# Refining a minibinder against a CheX-like domain

A helical glutamate, with leucines, methionines and aspartates for neighbours, marked the binding site on the target, a chemotaxis phosphatase CheX-like domain-containing protein from Actinomycetes.

Target sequence: MTPGHAGPAVTPDTLGIDAFGGADPIFAIADDVFAAMIDGEPGHLRTWDGEQPAVEDEMHAWVDVDGAAPGRVLLTTERDTATRITRALLMMDAGESVSDEDFRDALGEVANVVGGNVKALVPDPGALSLPQVTHEAPALDPSSLLYELPLDWRGAFLRISLWQLPTT

Starting minibinder, 72 residues: HKRKKTGEDEEDLKHNIERFERIYGKLLAKRQALGRKIEEAGEIDEDLIRQYENLGALMAFLRNYIQAQIDQ

Predicted complex (target, then binder):
Amino acid sequence: MTPGHAGPAVTPDTLGIDAFGGADPIFAIADDVFAAMIDGEPGHLRTWDGEQPAVEDEMHAWVDVDGAAPGRVLLTTERDTATRITRALLMMDAGESVSDEDFRDALGEVANVVGGNVKALVPDPGALSLPQVTHEAPALDPSSLLYELPLDWRGAFLRISLWQLPTT
Amino acid sequence: HKRKKTGEDEEDLKHNIERFERIYGKLLAKRQALGRKIEEAGEIDEDLIRQYENLGALMAFLRNYIQAQIDQ
Repeated sequence: MTPGHAGPAVTPDTLGIDAFGGADPIFAIADDVFAAMIDGEPGHLRTWDGEQPAVEDEMHAWVDVDGAAPGRVLLTTERDTATRITRALLMMDAGESVSDEDFRDALGEVANVVGGNVKALVPDPGALSLPQVTHEAPALDPSSLLYELPLDWRGAFLRISLWQLPTT
Repeated sequence: HKRKKTGEDEEDLKHNIERFERIYGKLLAKRQALGRKIEEAGEIDEDLIRQYENLGALMAFLRNYIQAQIDQ
């Protein structure tokens, strides 16, 4: 047991929010990634206002940043929203069927790029893991939650969350 | 200094490259189709040209990102 170590991998303090002009750096990363990879232009992502809806038919995508204080960058959304994200990234037609491979590729790449940008903000980071894409939420201790960013993408709810992981 | 790891990092990079190749291949096919539509239109279609350029930017973004991971 590691007594007294409370250095989570990613926190608002770690990210240097003031260095970004007081803007939330996680939101800035997500906004840039959606503009570059999904929407083709800025302006379609904003923070979610109000009570977060229940997320049904969940889809989760995450990567882990290894190192002295390992952490997880987790994207949570609904299947309908994941379908829209996947179609947008892969340039699919609106009615085109989205396969499990398409979900893994698109959501995995979003998690990979978001996670890679988050890693770049962390001092002395370790390796970035392969993205995982699942229908079930990963098992995480609620006390390990470092940061939660509810988002509105074109009216749809999604969430990015950052978690402290156990060291080994 | 580069960190030293077992074959785990090499396998992870291989999987990232494979995902990139699947995505890039789909986008390339779409961009080529857009190029043919632009040529066949006979007139300047600003929406098709914008789509073509945006898709090229996305493809460049993804290629630069995977190249940075390869270089690490």

That glutamate, E109, touched both of the binder's helices. Every structure and outcome here came from computation, and none was measured at the bench. Each variant was made by mutating the running best, initially the starting binder, and was compared with it.

## 1. F61I

With F61I, predicted binding went down sharply. On binder helix 2, F61 had rested against the target's A36, M37 and V113, a nonpolar patch well suited to an aromatic ring. The shorter, branched isoleucine may have failed to span it, although the variant could not be placed reliably enough to tell. F61 stayed.

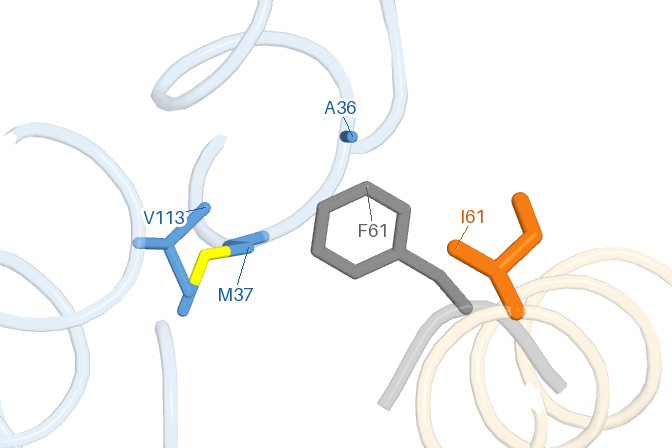
F61I overlaid on the earlier design's pose, with the old side chain gray, the new one orange, and target residues A36, M37 and V113 blue. Here and below, any dashes link polar atoms that lie close in one sampled model; a bond that most other predictions lack is treated as absent in the text.

## 2. R22H and Y65L

Carrying R22H and Y65L, the binder formed a much weaker predicted interaction than the running best. R22, on helix 1, had made a salt bridge with target D105. Y65, on helix 2, had hydrogen-bonded to the backbone of target N112 and leaned on V113. Histidine is mostly uncharged and leucine lacks a hydroxyl, so either mutation could have hurt. No dependable pose emerged, and both were dropped.

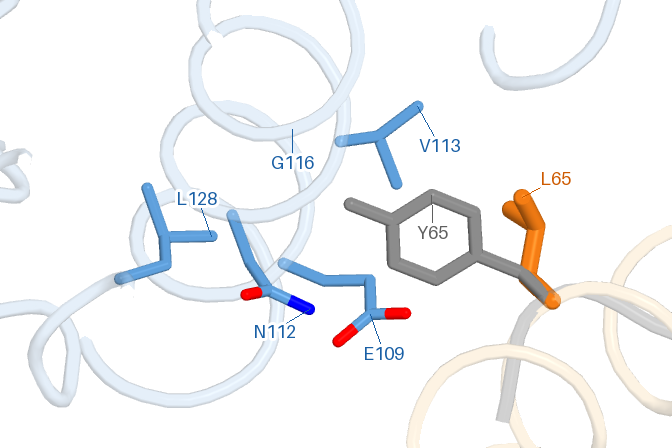
Y65L overlaid on the earlier pose, near target N112 and V113.

## 3. I23R

I23R greatly weakened predicted binding. On helix 1, I23 had nestled against the target's L90, D105 and E109. Nearby acids might seem to invite arginine, but a long, charged side chain probably fitted poorly into this close packing. The variant's placement was uncertain, and I23 was retained.

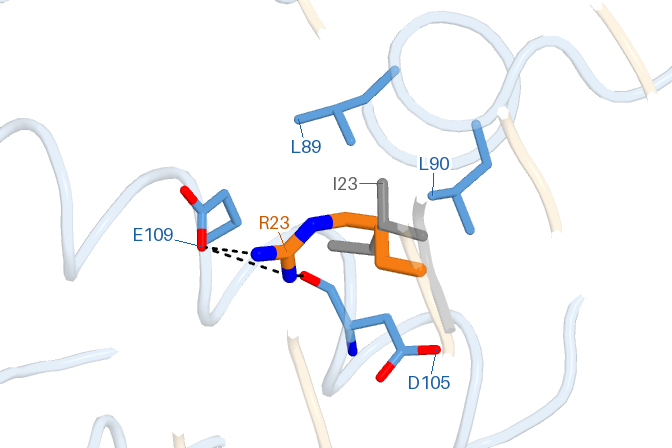
I23R among target L89, L90, D105 and E109.

## 4. D12V

The takeaway for D12V was that predicted binding improved greatly. D12, on helix 1, had lain against L130 in a target loop, and valine kept that contact while also reaching S129. Replacing a charge with a small hydrophobic group plausibly suited the leucine, since a carboxylate is costly to shield from water. This variant became the running best.

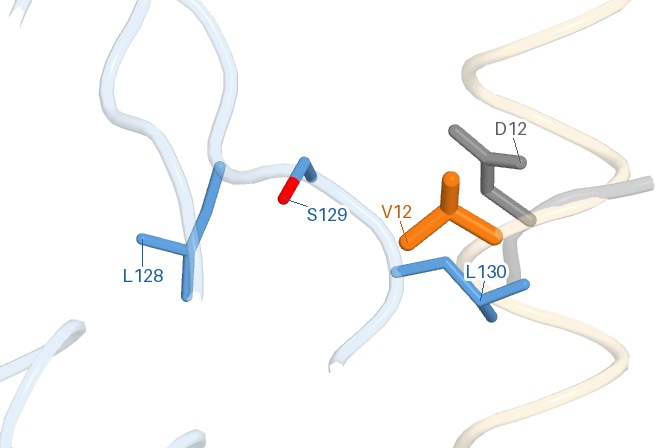
D12V beside target L128, S129 and L130.

## 5. D9L and V12H

Relative to the running best, D9L with V12H made the modelled interaction weaker. At position 9 on helix 1, leucine only grazed target A127, as aspartate had. H12 still met target L130 but lost valine's contact with S129. The larger, more polar ring may have suited the loop less well, though the mutations' effects could not be separated. Neither was kept.

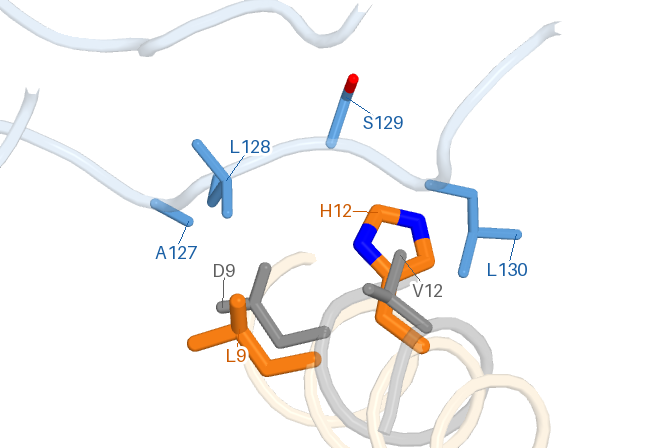
V12H and D9L along target A127, L128, S129 and L130.

## 6. Y65N

With Y65N, predicted binding stayed about where it was. The shorter asparagine gave up tyrosine's hydrogen bond to the target's N112 backbone and merely brushed E109, N112 and V113. The tyrosine's contacts therefore seemed to contribute less than their appearance suggested. The running best kept Y65.

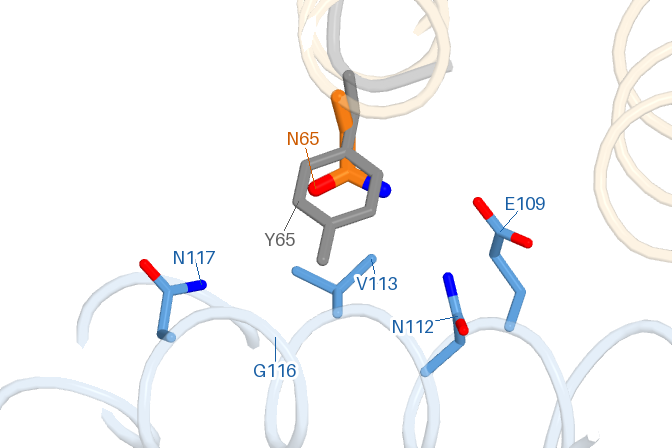
Y65N near target E109, N112 and V113.

## 7. I23M

Carrying I23M, the binder was predicted to interact far more weakly than the running best. I23 had by now also been touching target L89. Methionine lost that contact while keeping L90, D105 and E109. Together with I23R, this suggested that the position needed isoleucine's compact, branched shape, and that hydrophobicity alone was insufficient. The mutation was discarded.

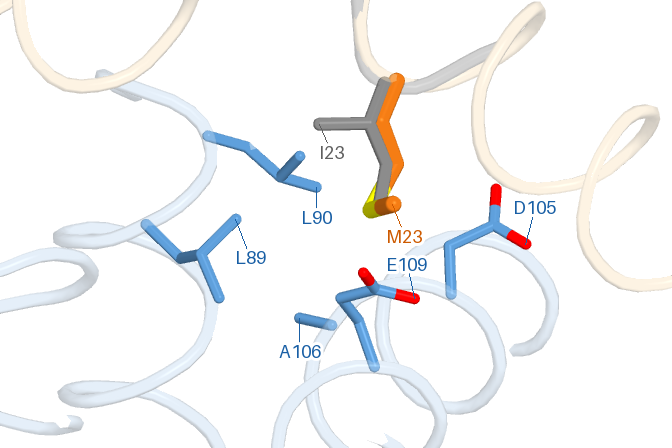
I23M among target L89, L90, D105 and E109.

## 8. V12I and K30V

V12I with K30V severely weakened predicted binding. V12 had sat against target S129 and L130, while K30, farther along helix 1, had paired with target D93. Extra bulk at the loop or removal of the salt bridge could have been responsible, but no trustworthy pose was available to examine. Neither mutation was carried forward.

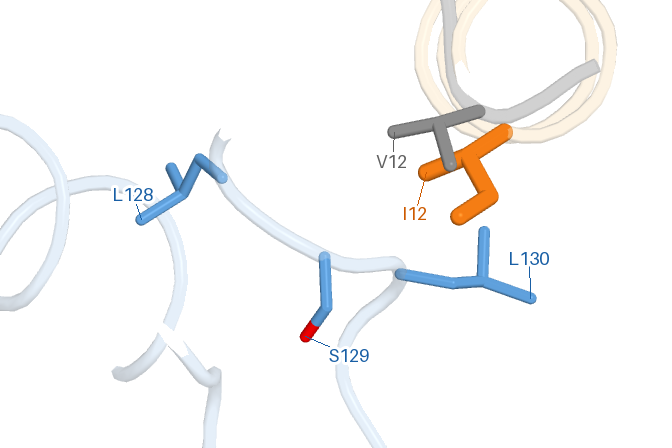
V12I overlaid on the earlier pose, beside target L128, S129 and L130.

## 9. D9E

For D9E, the takeaway was improved predicted binding. Aspartate had scarcely reached target A127, whereas glutamate, one methylene longer, settled against it. The charge was unchanged, so reach was the likely benefit. Binder V12 lost its contact with target S129, which was evidently dispensable here. D9E joined D12V in the running best.

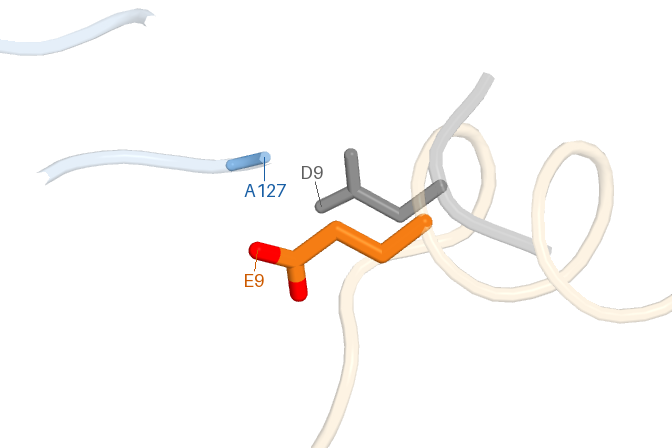
D9E next to target A127.

## 10. E11I

Relative to the running best, E11I made the computed interaction neither appreciably stronger nor weaker. Neither side chain at this helix 1 position made lasting contact with the target, so the added hydrophobic surface presumably had nothing to cover. E11 remained.

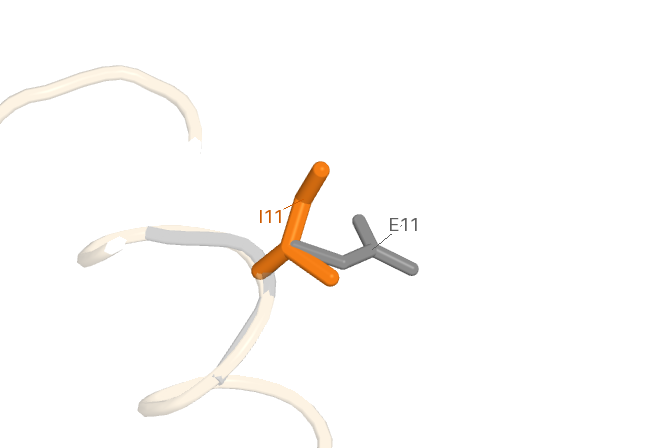
E11I, with no target residue close enough to be drawn.

## 11. R19K

With R19K, predicted binding fell steeply. On helix 1, R19 had lain across target D105, G108, E109 and P131, forming a salt bridge with E109. Lysine kept the bridge and the D105 contact and hydrogen-bonded to the G108 backbone, but no longer fitted against G108 or P131. Elsewhere, binder N16 gained a hydrogen bond to target N112, and binder I23 lost touch with target L89. Charge alone apparently could not replace arginine's broad, flat guanidinium group, and R19 stayed.

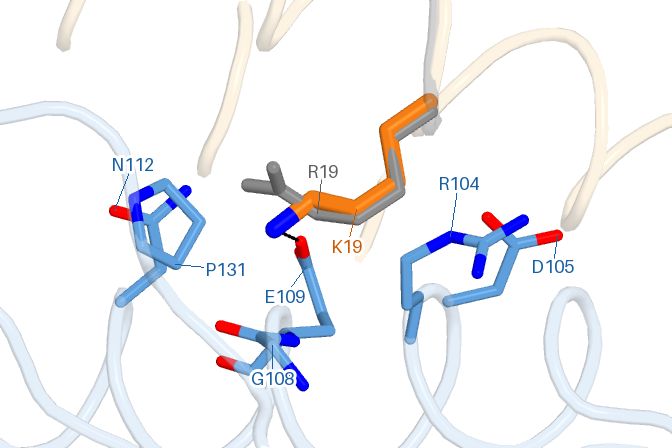
R19K among target D105, G108, E109 and P131.

## 12. Y65K and Q69N

Carrying Y65K and Q69N, the binder had a far weaker modelled interaction than the running best. Y65 had engaged target N112 and V113, while Q69, a turn along helix 2, had only skimmed N112 and L128. The variant could not be positioned with confidence. Since Y65N had been tolerated, losing tyrosine seemed a less likely cause than introducing lysine, shortening residue 69, or both. The pair was dropped.

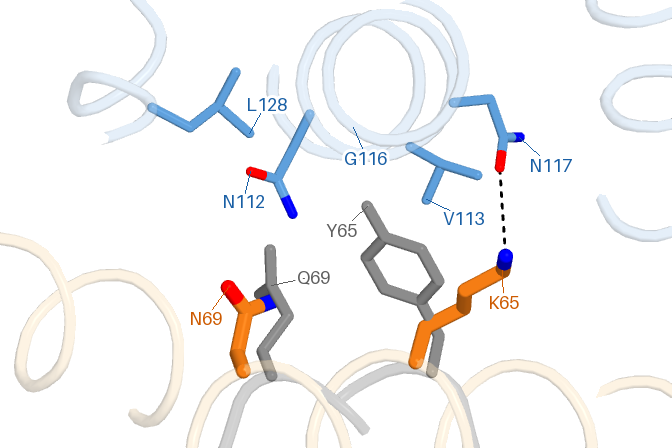
Y65K and Q69N near target N112, V113 and L128.

## 13. R22S and F61I

R22S with F61I drastically weakened predicted binding. Serine could not reproduce R22's salt bridge to target D105, and isoleucine removed the ring that had covered target A36, M37 and V113. No reliable pose resulted. F61I had already been very damaging alone, so this variant said little about R22S. Both were set aside.

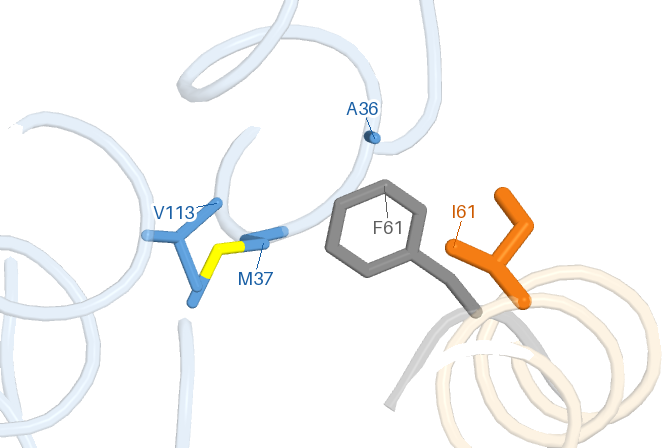
F61I overlaid on the earlier pose, facing target A36, M37 and V113.

## 14. R19Q and Q69K

The takeaway for R19Q with Q69K was that predicted binding deteriorated badly. Glutamine lacked the charge behind R19's salt bridge to target E109, and lysine put a positive charge where Q69 had lightly touched target N112 and L128. The bound arrangement was unresolved. R19K made position 19 a reasonable suspect, but Q69K could also have contributed. Neither was retained.

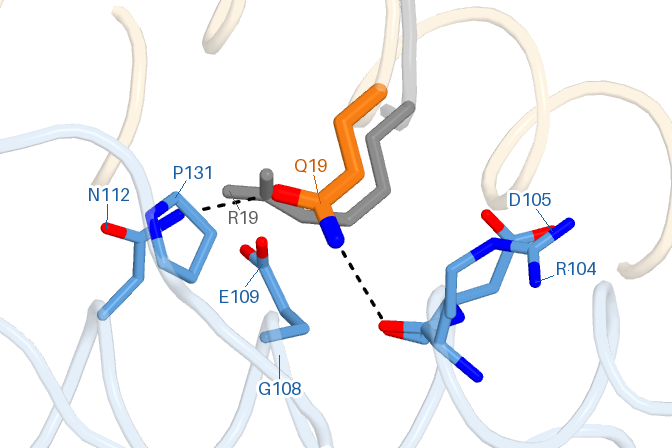
R19Q among target D105, G108, E109 and P131.

## 15. N16Y and L62H

Relative to the running best, N16Y with L62H made the predicted interaction much weaker. On helix 1, N16 had made only glancing contacts, whereas tyrosine pressed against target N112 and L130 and hydrogen-bonded to the backbone of L128 and S129. On helix 2, L62 had rested on target E109, but histidine hardly engaged it, M37 or L89. Binder R19 also lost its E109 salt bridge and its G108 contact. Disruption around E109 may have outweighed the new hydrogen bonds, and the pair was discarded.

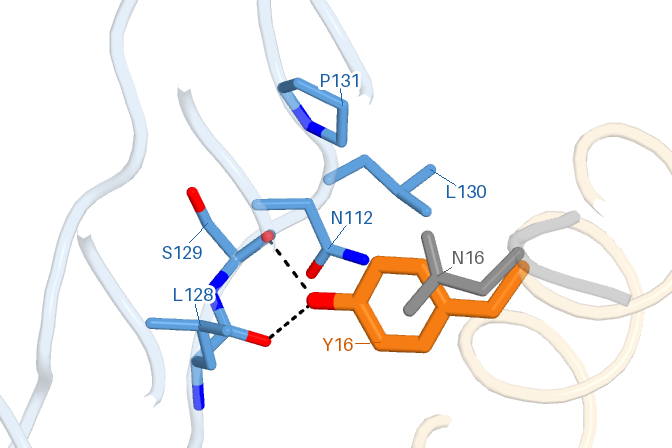
N16Y beside target N112, L128, S129 and L130.

## 16. L55A and Q69E

With L55A and Q69E, both on helix 2, predicted binding went up. Alanine kept leucine's contact with target M91, while E69 turned a faint touch on target N112 into a hydrogen bond. Elsewhere, binder V12 regained target S129 and binder K30 regained its salt bridge with target D93, although Y65 lost its bond to the N112 backbone. A carboxylate is a good hydrogen-bond acceptor, and less bulk at position 55 may have let the helices settle, but neither mutation was tested alone. Both entered the running best.

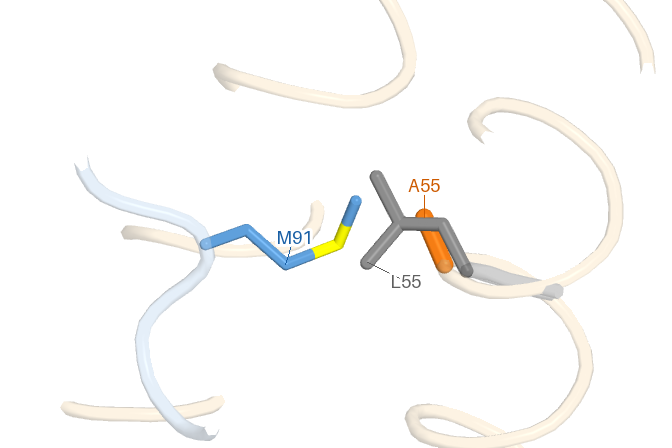
L55A next to target M91.

## 17. R19Y and R22M

Carrying R19Y and R22M, the binder was expected to bind far more weakly than the running best. The arginines had formed salt bridges with target E109 and D105, respectively. Their neutral replacements probably left this acidic stretch poorly matched, although no convincing pose was found. Both arginines stayed.

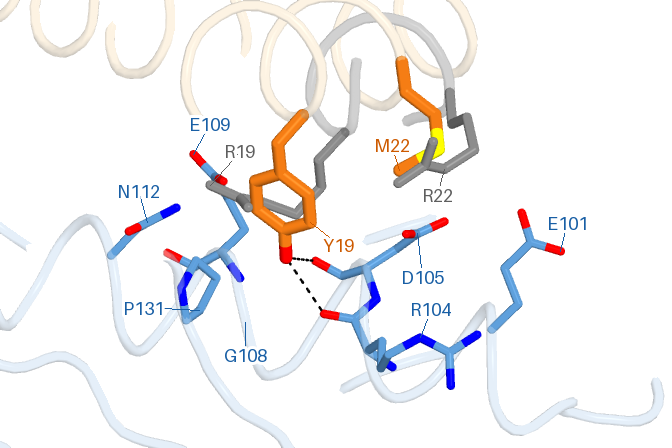
R19Y and R22M near target D105, G108, E109 and P131.

## 18. F61Y

F61Y left predicted binding essentially unchanged. Tyrosine still covered target A36 and M37 but lost contact with V113. Set against F61I, this suggested that an aromatic ring mattered more than that particular contact. The hydroxyl brought no clear advantage, so F61 was kept.

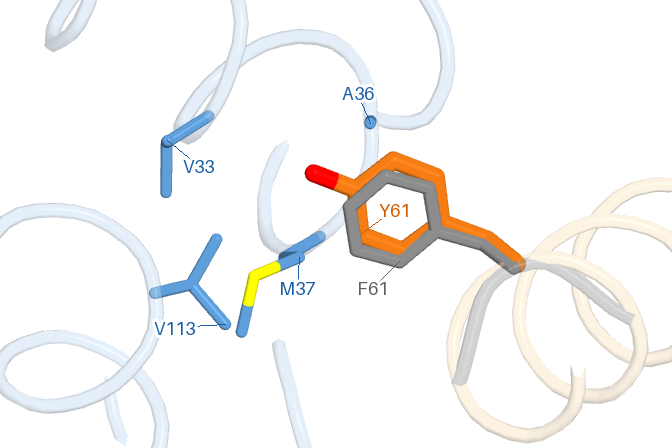
F61Y facing target V33, A36, M37 and V113.

## The best design

The best design overall carried D9E, D12V, L55A and Q69E, and was predicted to bind far better than the starting binder, with a confidently modelled interface.

Final sequence: HKRKKTGEEEEVLKHNIERFERIYGKLLAKRQALGRKIEEAGEIDEDLIRQYENAGALMAFLRNYIQAEIDQ

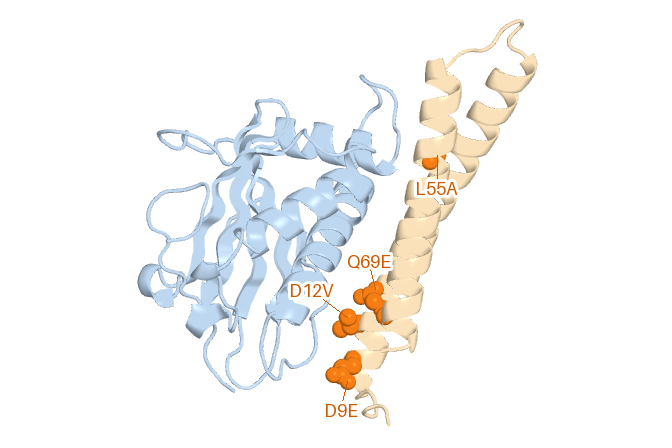
The whole final complex, with the target pale blue, the binder pale orange, and side chains that differ from the start as orange spheres.

## What this target wanted from a binder

The predictions favored arginines at binder positions 19 and 22, facing target E109 and D105, with a compact, branched isoleucine at 23 against target L89 and L90. The evidence was firmest for R19 and I23, where even conservative mutations were very costly, whereas R22 was never changed alone. On helix 2, they favored an aromatic ring at 61 over target A36 and M37, and possibly leucine at 62 beside E109.

The predicted gains came nearer the edges: a small hydrophobic valine at 12 against target L130, a glutamate at 9 long enough to reach target A127, and alanine at 55 combined with glutamate at 69. Positions 11 and 65 tolerated isoleucine and asparagine, respectively, without benefit.

The predictions argued against long, flexible side chains at 23, losing the ring at 61, replacing R19 even with lysine, and accepting new hydrogen bonds elsewhere at the expense of the contacts around target E109.